Biochemist: The target is Protein pafB from Mycobacteriales, possibly a single domain of it: MTPIGPAGATTVPAGVDLRSIVAQKVTEVPTGEQATVWVAEGRATALRRAGRSAGPRQLGGRDGEVIELEIRSSDRLAREITGYGADAIVLQPGSLRDDVLARLRAQAGALA

The starting antibody Fv, numbered sequentially along each chain, is: VH: EVQLVESGGGVVQPGGSLRLSCAASGFTFDSFRMSWIRQAPGKGLEWVSGITGSGDLIYYRDSVKGRFTISRDNSRKTLYLQMNSLRAEDTAVYYCARNGWLGGVRILFLYWGQGTTVTVSS VL: DIVMTQTPLSLPVTPGEPASISCRSNQDQLHSDDNTYVEWYLQKPGQSPRLLIYKDSKRFSGVPDRFSGSGAGTDFTLRISRVEAEDVGVYYCMQESVTQYTFGQGTKVDIK

How does it sit?

Structural biologist: Mostly against the target's strands. VH Trp101 packs on target Gln34 and residues 68 to 70, while VH Arg33 and Arg106 form salt bridges with target Glu68. VH Asp56 pairs with target Arg57, and VL His31, Tyr37 and Glu96 surround target Arg52. Every structure and every verdict on binding here is computed, not measured.

Biochemist: VH Leu108, in CDR-H3, has no steady target contact. What is the impact of L108S?

Structural biologist: Predicted binding strength increases greatly, making this the current lead. Ser108 makes no steady contact either, and the pose shifts, so the effect is presumably indirect.

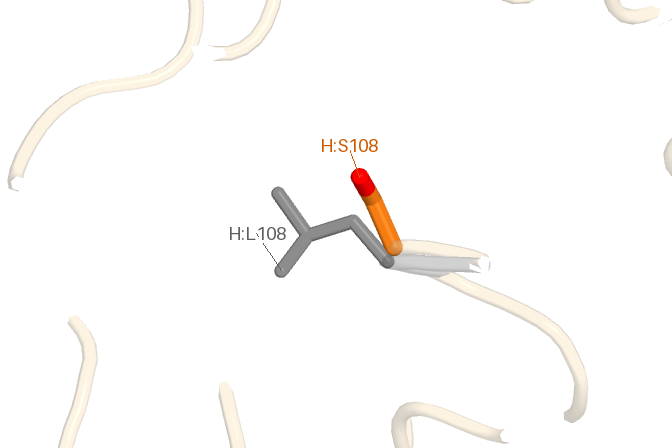
VH L108S, with the old binder laid onto the new pose: old side chain gray, new orange, and no target residue (otherwise blue) close enough to draw. Throughout, dashed lines are the polar contacts of just the one model drawn; the text goes by what most predictions agree on, which may be fewer bonds.

Biochemist: In the lead, VH Leu110 packs on target Pro30, VL His31 grazes target Arg52, and VL Glu96 pairs with that arginine. Does VH L110A + VL H31S + VL E96D tend to improve or spoil binding?

Structural biologist: It is predicted to spoil it badly. Ala110 and Ser31 lose touch, and the pose moves. The shorter Asp96 keeps the charge but loses the salt bridge, so reach may matter.

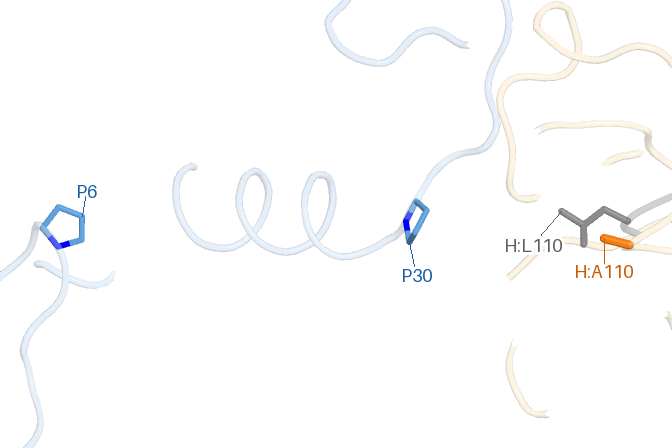
VH L110A with target Pro6 and Pro30.

Biochemist: VH Asp30 rests on target Gln92 and Pro93, VH Gly104's backbone hydrogen-bonds to target Glu70, and VL Tyr37 packs on target Arg52. Does VH D30S + VH G104S + VL Y37T make it stickier?

Structural biologist: No, less sticky in the model. Ser30 hydrogen-bonds to target Gln92, but Ser104 loses the backbone bond and Thr37 leaves the arginine. Those losses plausibly outweigh the gain.

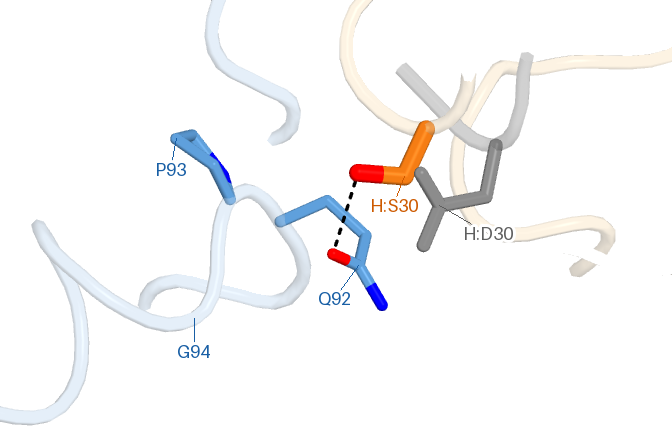
VH D30S with target Gln92, Pro93 and Gly94.

Biochemist: VH Asp56 has its salt bridge, VH Gly103 a backbone hydrogen bond to target Arg72, and VL Tyr37 its packing. Would I regret ordering VH D56T + VH G103E + VL Y37D?

Structural biologist: Probably; predicted binding gets much worse. Asp37 gains a salt bridge to target Arg52, but Thr56, though still touching target Arg57, cannot pair charges with it, and Glu103 loses the backbone bond. A new charge pair apparently cannot cover those losses.

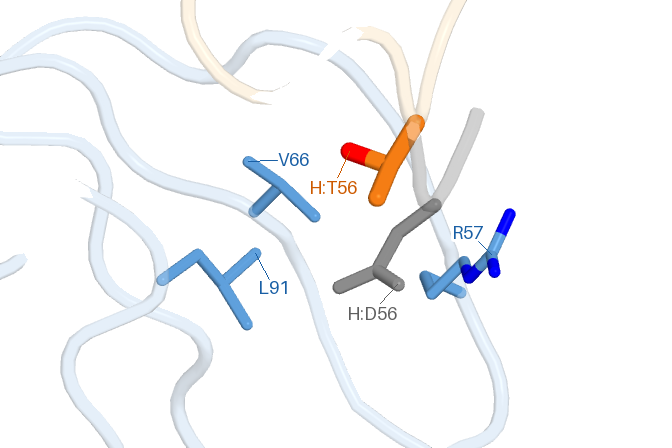
VH D56T with target Arg57, Val66 and Leu91.

Biochemist: VH Gly103 bonds to target Arg72, VH Tyr111 has no steady contact, and VL Ser61 hydrogen-bonds to target Glu28's backbone. True or false: VH G103Y + VH Y111H + VL S61R costs binding.

Structural biologist: True, much of the predicted binding is lost. Tyr103 packs on target Pro30 instead, while His111 and Arg61 hold nothing. The pose shifts and VH Asn99 loses its bond to target Gln34, so the damage may be spread out.

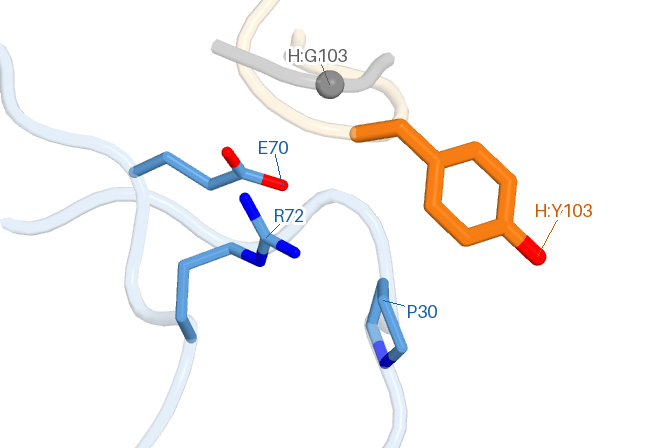
VH G103Y with target Pro30, Glu70 and Arg72.

Biochemist: What is the impact of VH G103D alone, given the glycine's bond to target Arg72?

Structural biologist: Computed binding is essentially unaffected, and the lead stays. Asp103 retains that backbone bond without adding a salt bridge, so glycine itself seems dispensable here.

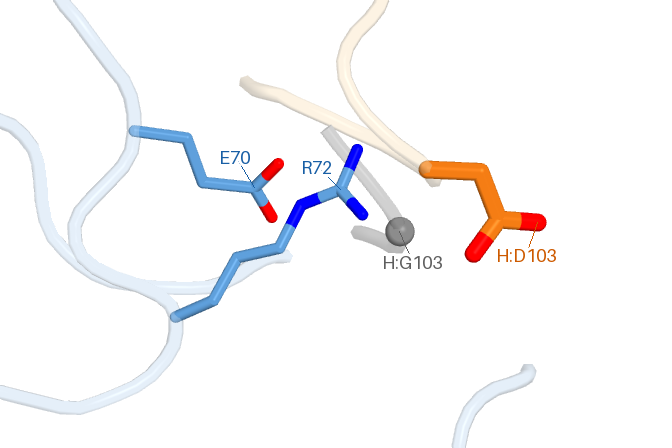
VH G103D with target Glu70 and Arg72.

Biochemist: VH Gly53 brushes target Thr36 and Gln92, VH Leu102 brushes target Val29 and Pro30, and VL Phe60 packs on that proline. Does VH G53A + VH L102I + VL F60Y help or harm?

Structural biologist: It helps predicted binding, and all three replacements enter the current lead. The pose shifts, Ala53 packs on target Gln92, and the other two have no steady contact. The added methyl may fill a small gap, though its contribution isn't isolated.

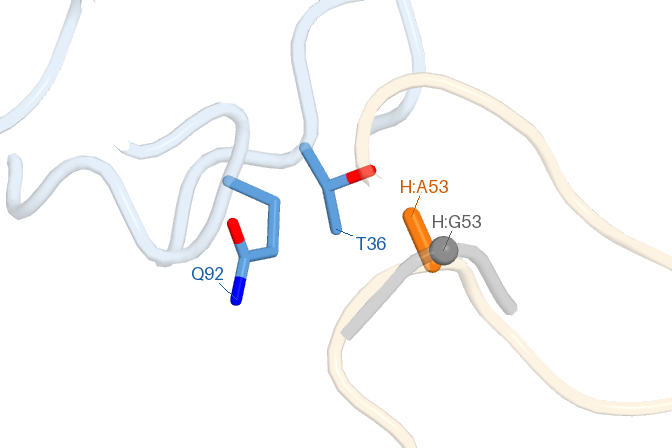
VH G53A with target Thr36 and Gln92.

Biochemist: Now VH Ser31 hydrogen-bonds to target Glu33, VH Gly103 skims target Glu70 and Arg72, and VH Gly104 still bonds to that glutamate. Is VH S31D + G103V + G104M stickier?

Structural biologist: No, it is predicted to be far less sticky, and no reliable pose emerges. Asp31 might repel target Glu33, or the larger side chains might distort CDR-H3.

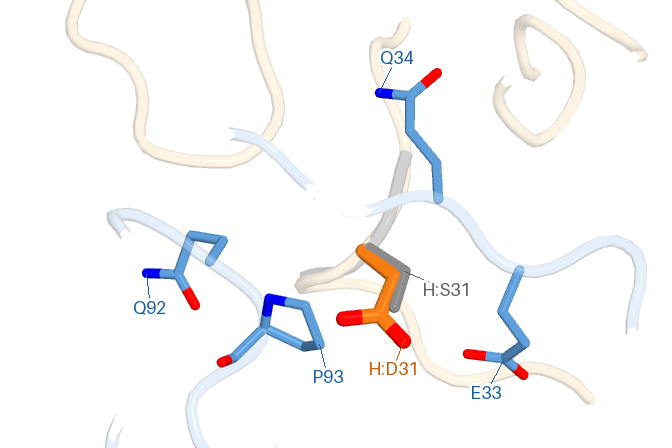
VH S31D, laid onto the earlier design's pose, with target Glu33, Gln34, Gln92 and Pro93.

Biochemist: VH Phe32 lies against target Gly32 and Glu33. Would I regret F32Y?

Structural biologist: Not really; modelled binding is about unchanged, so the lead keeps phenylalanine. Tyr32 still packs on target Glu33 and hydrogen-bonds to target Gly32's backbone. Either ring seems to serve.

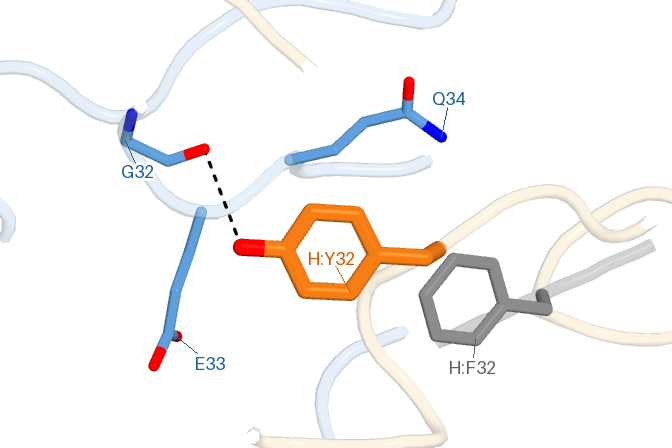
VH F32Y with target Gly32, Glu33 and Gln34.

Biochemist: VH Ala53 touches target Gln92, VH Trp101 hydrogen-bonds to target Gln34 and covers residues 68 to 70, and VL Ser32 has no steady partner. True or false: VH A53H + VH W101Y + VL S32Y costs binding.

Structural biologist: True, the predicted loss is large, and the complex cannot be placed with confidence. Tyrosine may be a poor substitute for the broad indole, or His53 may be too bulky.

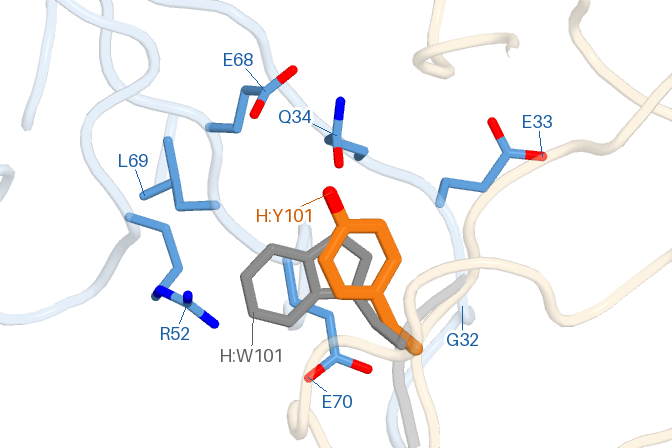
VH W101Y, laid onto the earlier design's pose, with nearby target residues including Gln34 and Glu68 to Glu70.

Biochemist: Starting from those same contacts, what does VH A53G + VH W101N + VL S32A do?

Structural biologist: Predicted strength falls steeply, again without a trustworthy pose. Earlier leads tolerated Gly53, so suspicion falls on losing the tryptophan, though that is never tested alone.

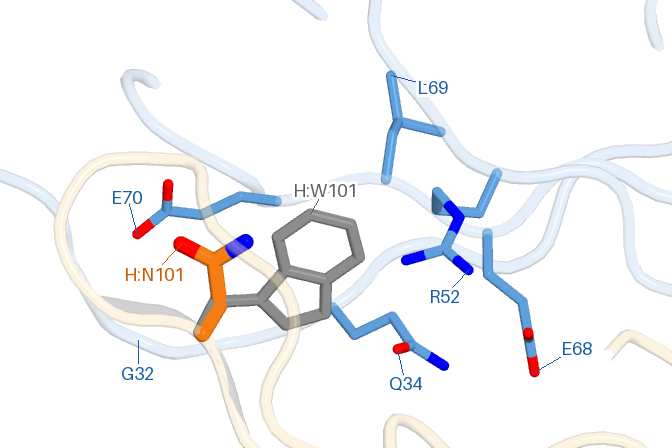
VH W101N, laid onto the earlier design's pose, with nearby target residues including Gln34 and Glu68 to Glu70.

Biochemist: VH Asp30 packs on target Gln92 and Pro93 and bonds to target Gly94's backbone. VH Ser54 touches target Leu91, and VL Ser32 is free. Does VH D30T + VH S54Y + VL S32L improve or spoil things?

Structural biologist: It spoils predicted binding severely. Tyr54 packs on target Leu91 and Gln92, and Leu32 reaches target Arg48 and Arg49. But Thr30 loses the hydrogen bond and VH Ala53 comes off target Gln92, perhaps displaced by the ring.

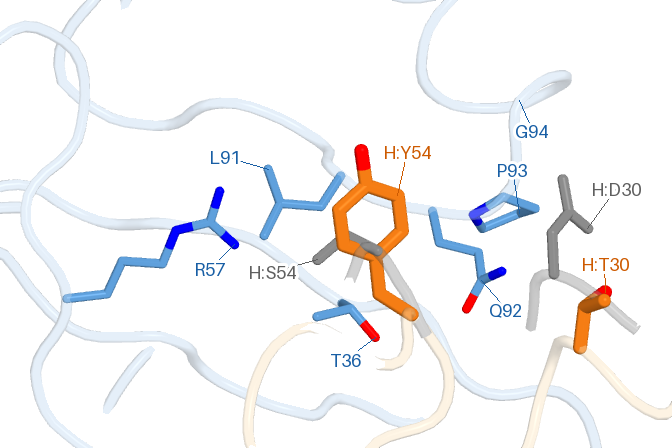
VH S54Y and D30T with target residues including Leu91, Gln92, Pro93 and Gly94.

Biochemist: VH Ser54 sits on target Leu91, VH Gly103 near target Glu70 and Arg72, and VL Tyr37 on target Arg52. Is VH S54E + VH G103Y + VL Y37L any stickier?

Structural biologist: No, much less so by prediction. Glu54 hydrogen-bonds to target Gln92, but VH Ala53 loses that residue and VH Asp30 loses target Pro93 and Gly94. Tyr103 hardly engages, and Leu37 leaves the arginine. A larger residue at VH 54 again seems to unsettle its neighbours.

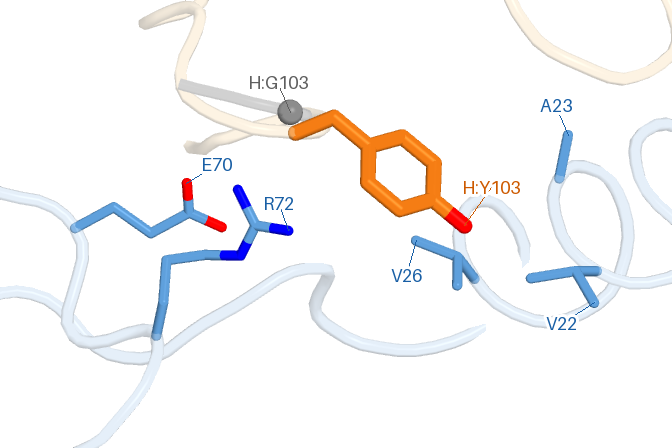
VH G103Y, with the old binder laid onto the new pose, and target residues including Glu70 and Arg72.

Biochemist: VH Thr28 hydrogen-bonds to target Glu33, VH Thr52 grazes target Ala54 and Glu68, and VL Gln29 has no steady contact. Would I regret VH T28S + VH T52I + VL Q29R?

Structural biologist: No, expected binding improves, and this becomes the current lead. Ser28 keeps the bond, Ile52 also lightly touches target Thr36 and Val66, and Arg29 stays unengaged. Better hydrophobic filling is possible, but these contacts don't clearly explain the gain.

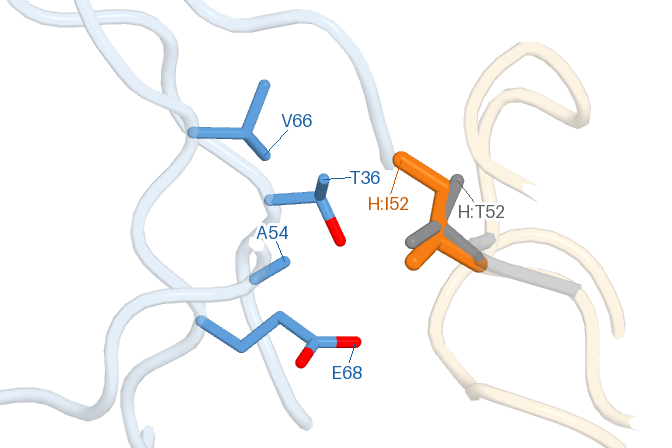
VH T52I with target Thr36, Ala54, Val66 and Glu68.

Biochemist: VH Phe32 now packs on target Gly32, Glu33 and Gln34. True or false: F32K costs binding.

Structural biologist: True, predicted binding weakens. Lys32 forms a salt bridge with target Glu33 and bonds to target Gly32's backbone, but the packing is gone. Since tyrosine is tolerated, the flat ring probably matters more than a charge pair.

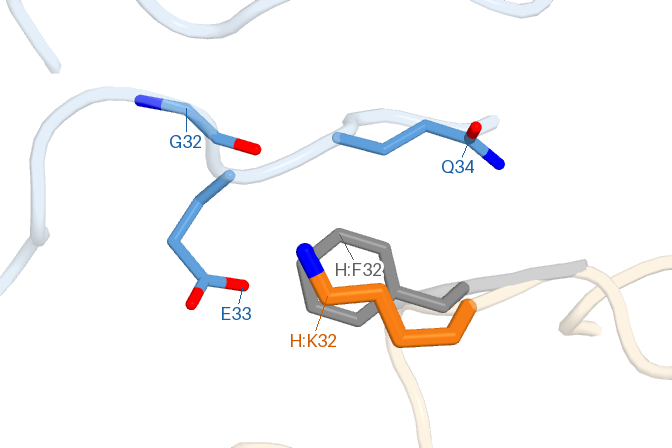
VH F32K with target Gly32, Glu33 and Gln34.

Biochemist: Which design is best overall?

Structural biologist: The lead from round fourteen, carrying VH T28S + T52I + G53A + L102I + L108S and VL Q29R + F60Y. It has a confident modelled interface and is predicted to bind far better than the start: VH: EVQLVESGGGVVQPGGSLRLSCAASGFSFDSFRMSWIRQAPGKGLEWVSGIIASGDLIYYRDSVKGRFTISRDNSRKTLYLQMNSLRAEDTAVYYCARNGWIGGVRISFLYWGQGTTVTVSS VL: DIVMTQTPLSLPVTPGEPASISCRSNQDRLHSDDNTYVEWYLQKPGQSPRLLIYKDSKRYSGVPDRFSGSGAGTDFTLRISRVEAEDVGVYYCMQESVTQYTFGQGTKVDIK

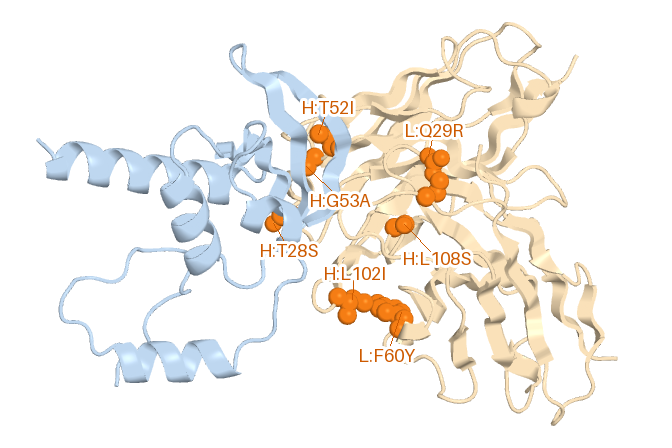
The final complex, target pale blue and binder pale orange, with side chains that differ from the start as orange spheres.

Biochemist: So what does this target want?

Structural biologist: The predictions favor tryptophan at VH 101 over the target's strands, an aromatic ring at VH 32, and hydroxyls at VH 28 and 31 for target Glu33. They favor keeping VH Arg33 and Arg106 against target Glu68, VH Asp56 against target Arg57, and VL His31, Tyr37 and Glu96 around target Arg52. Near target residues 91 to 94, they favor VH Asp30 with small residues at VH 53 and 54. In CDR-H3, they favor Gly104 for its backbone bond and serine over leucine at 108.

They argue against bulk at VH 54 or 103, and against trading ring packing for a salt bridge. Most of these preferences come from combined replacements, so only those at VH 32 and 108, and the tolerance for VH Asp103, rest on single changes.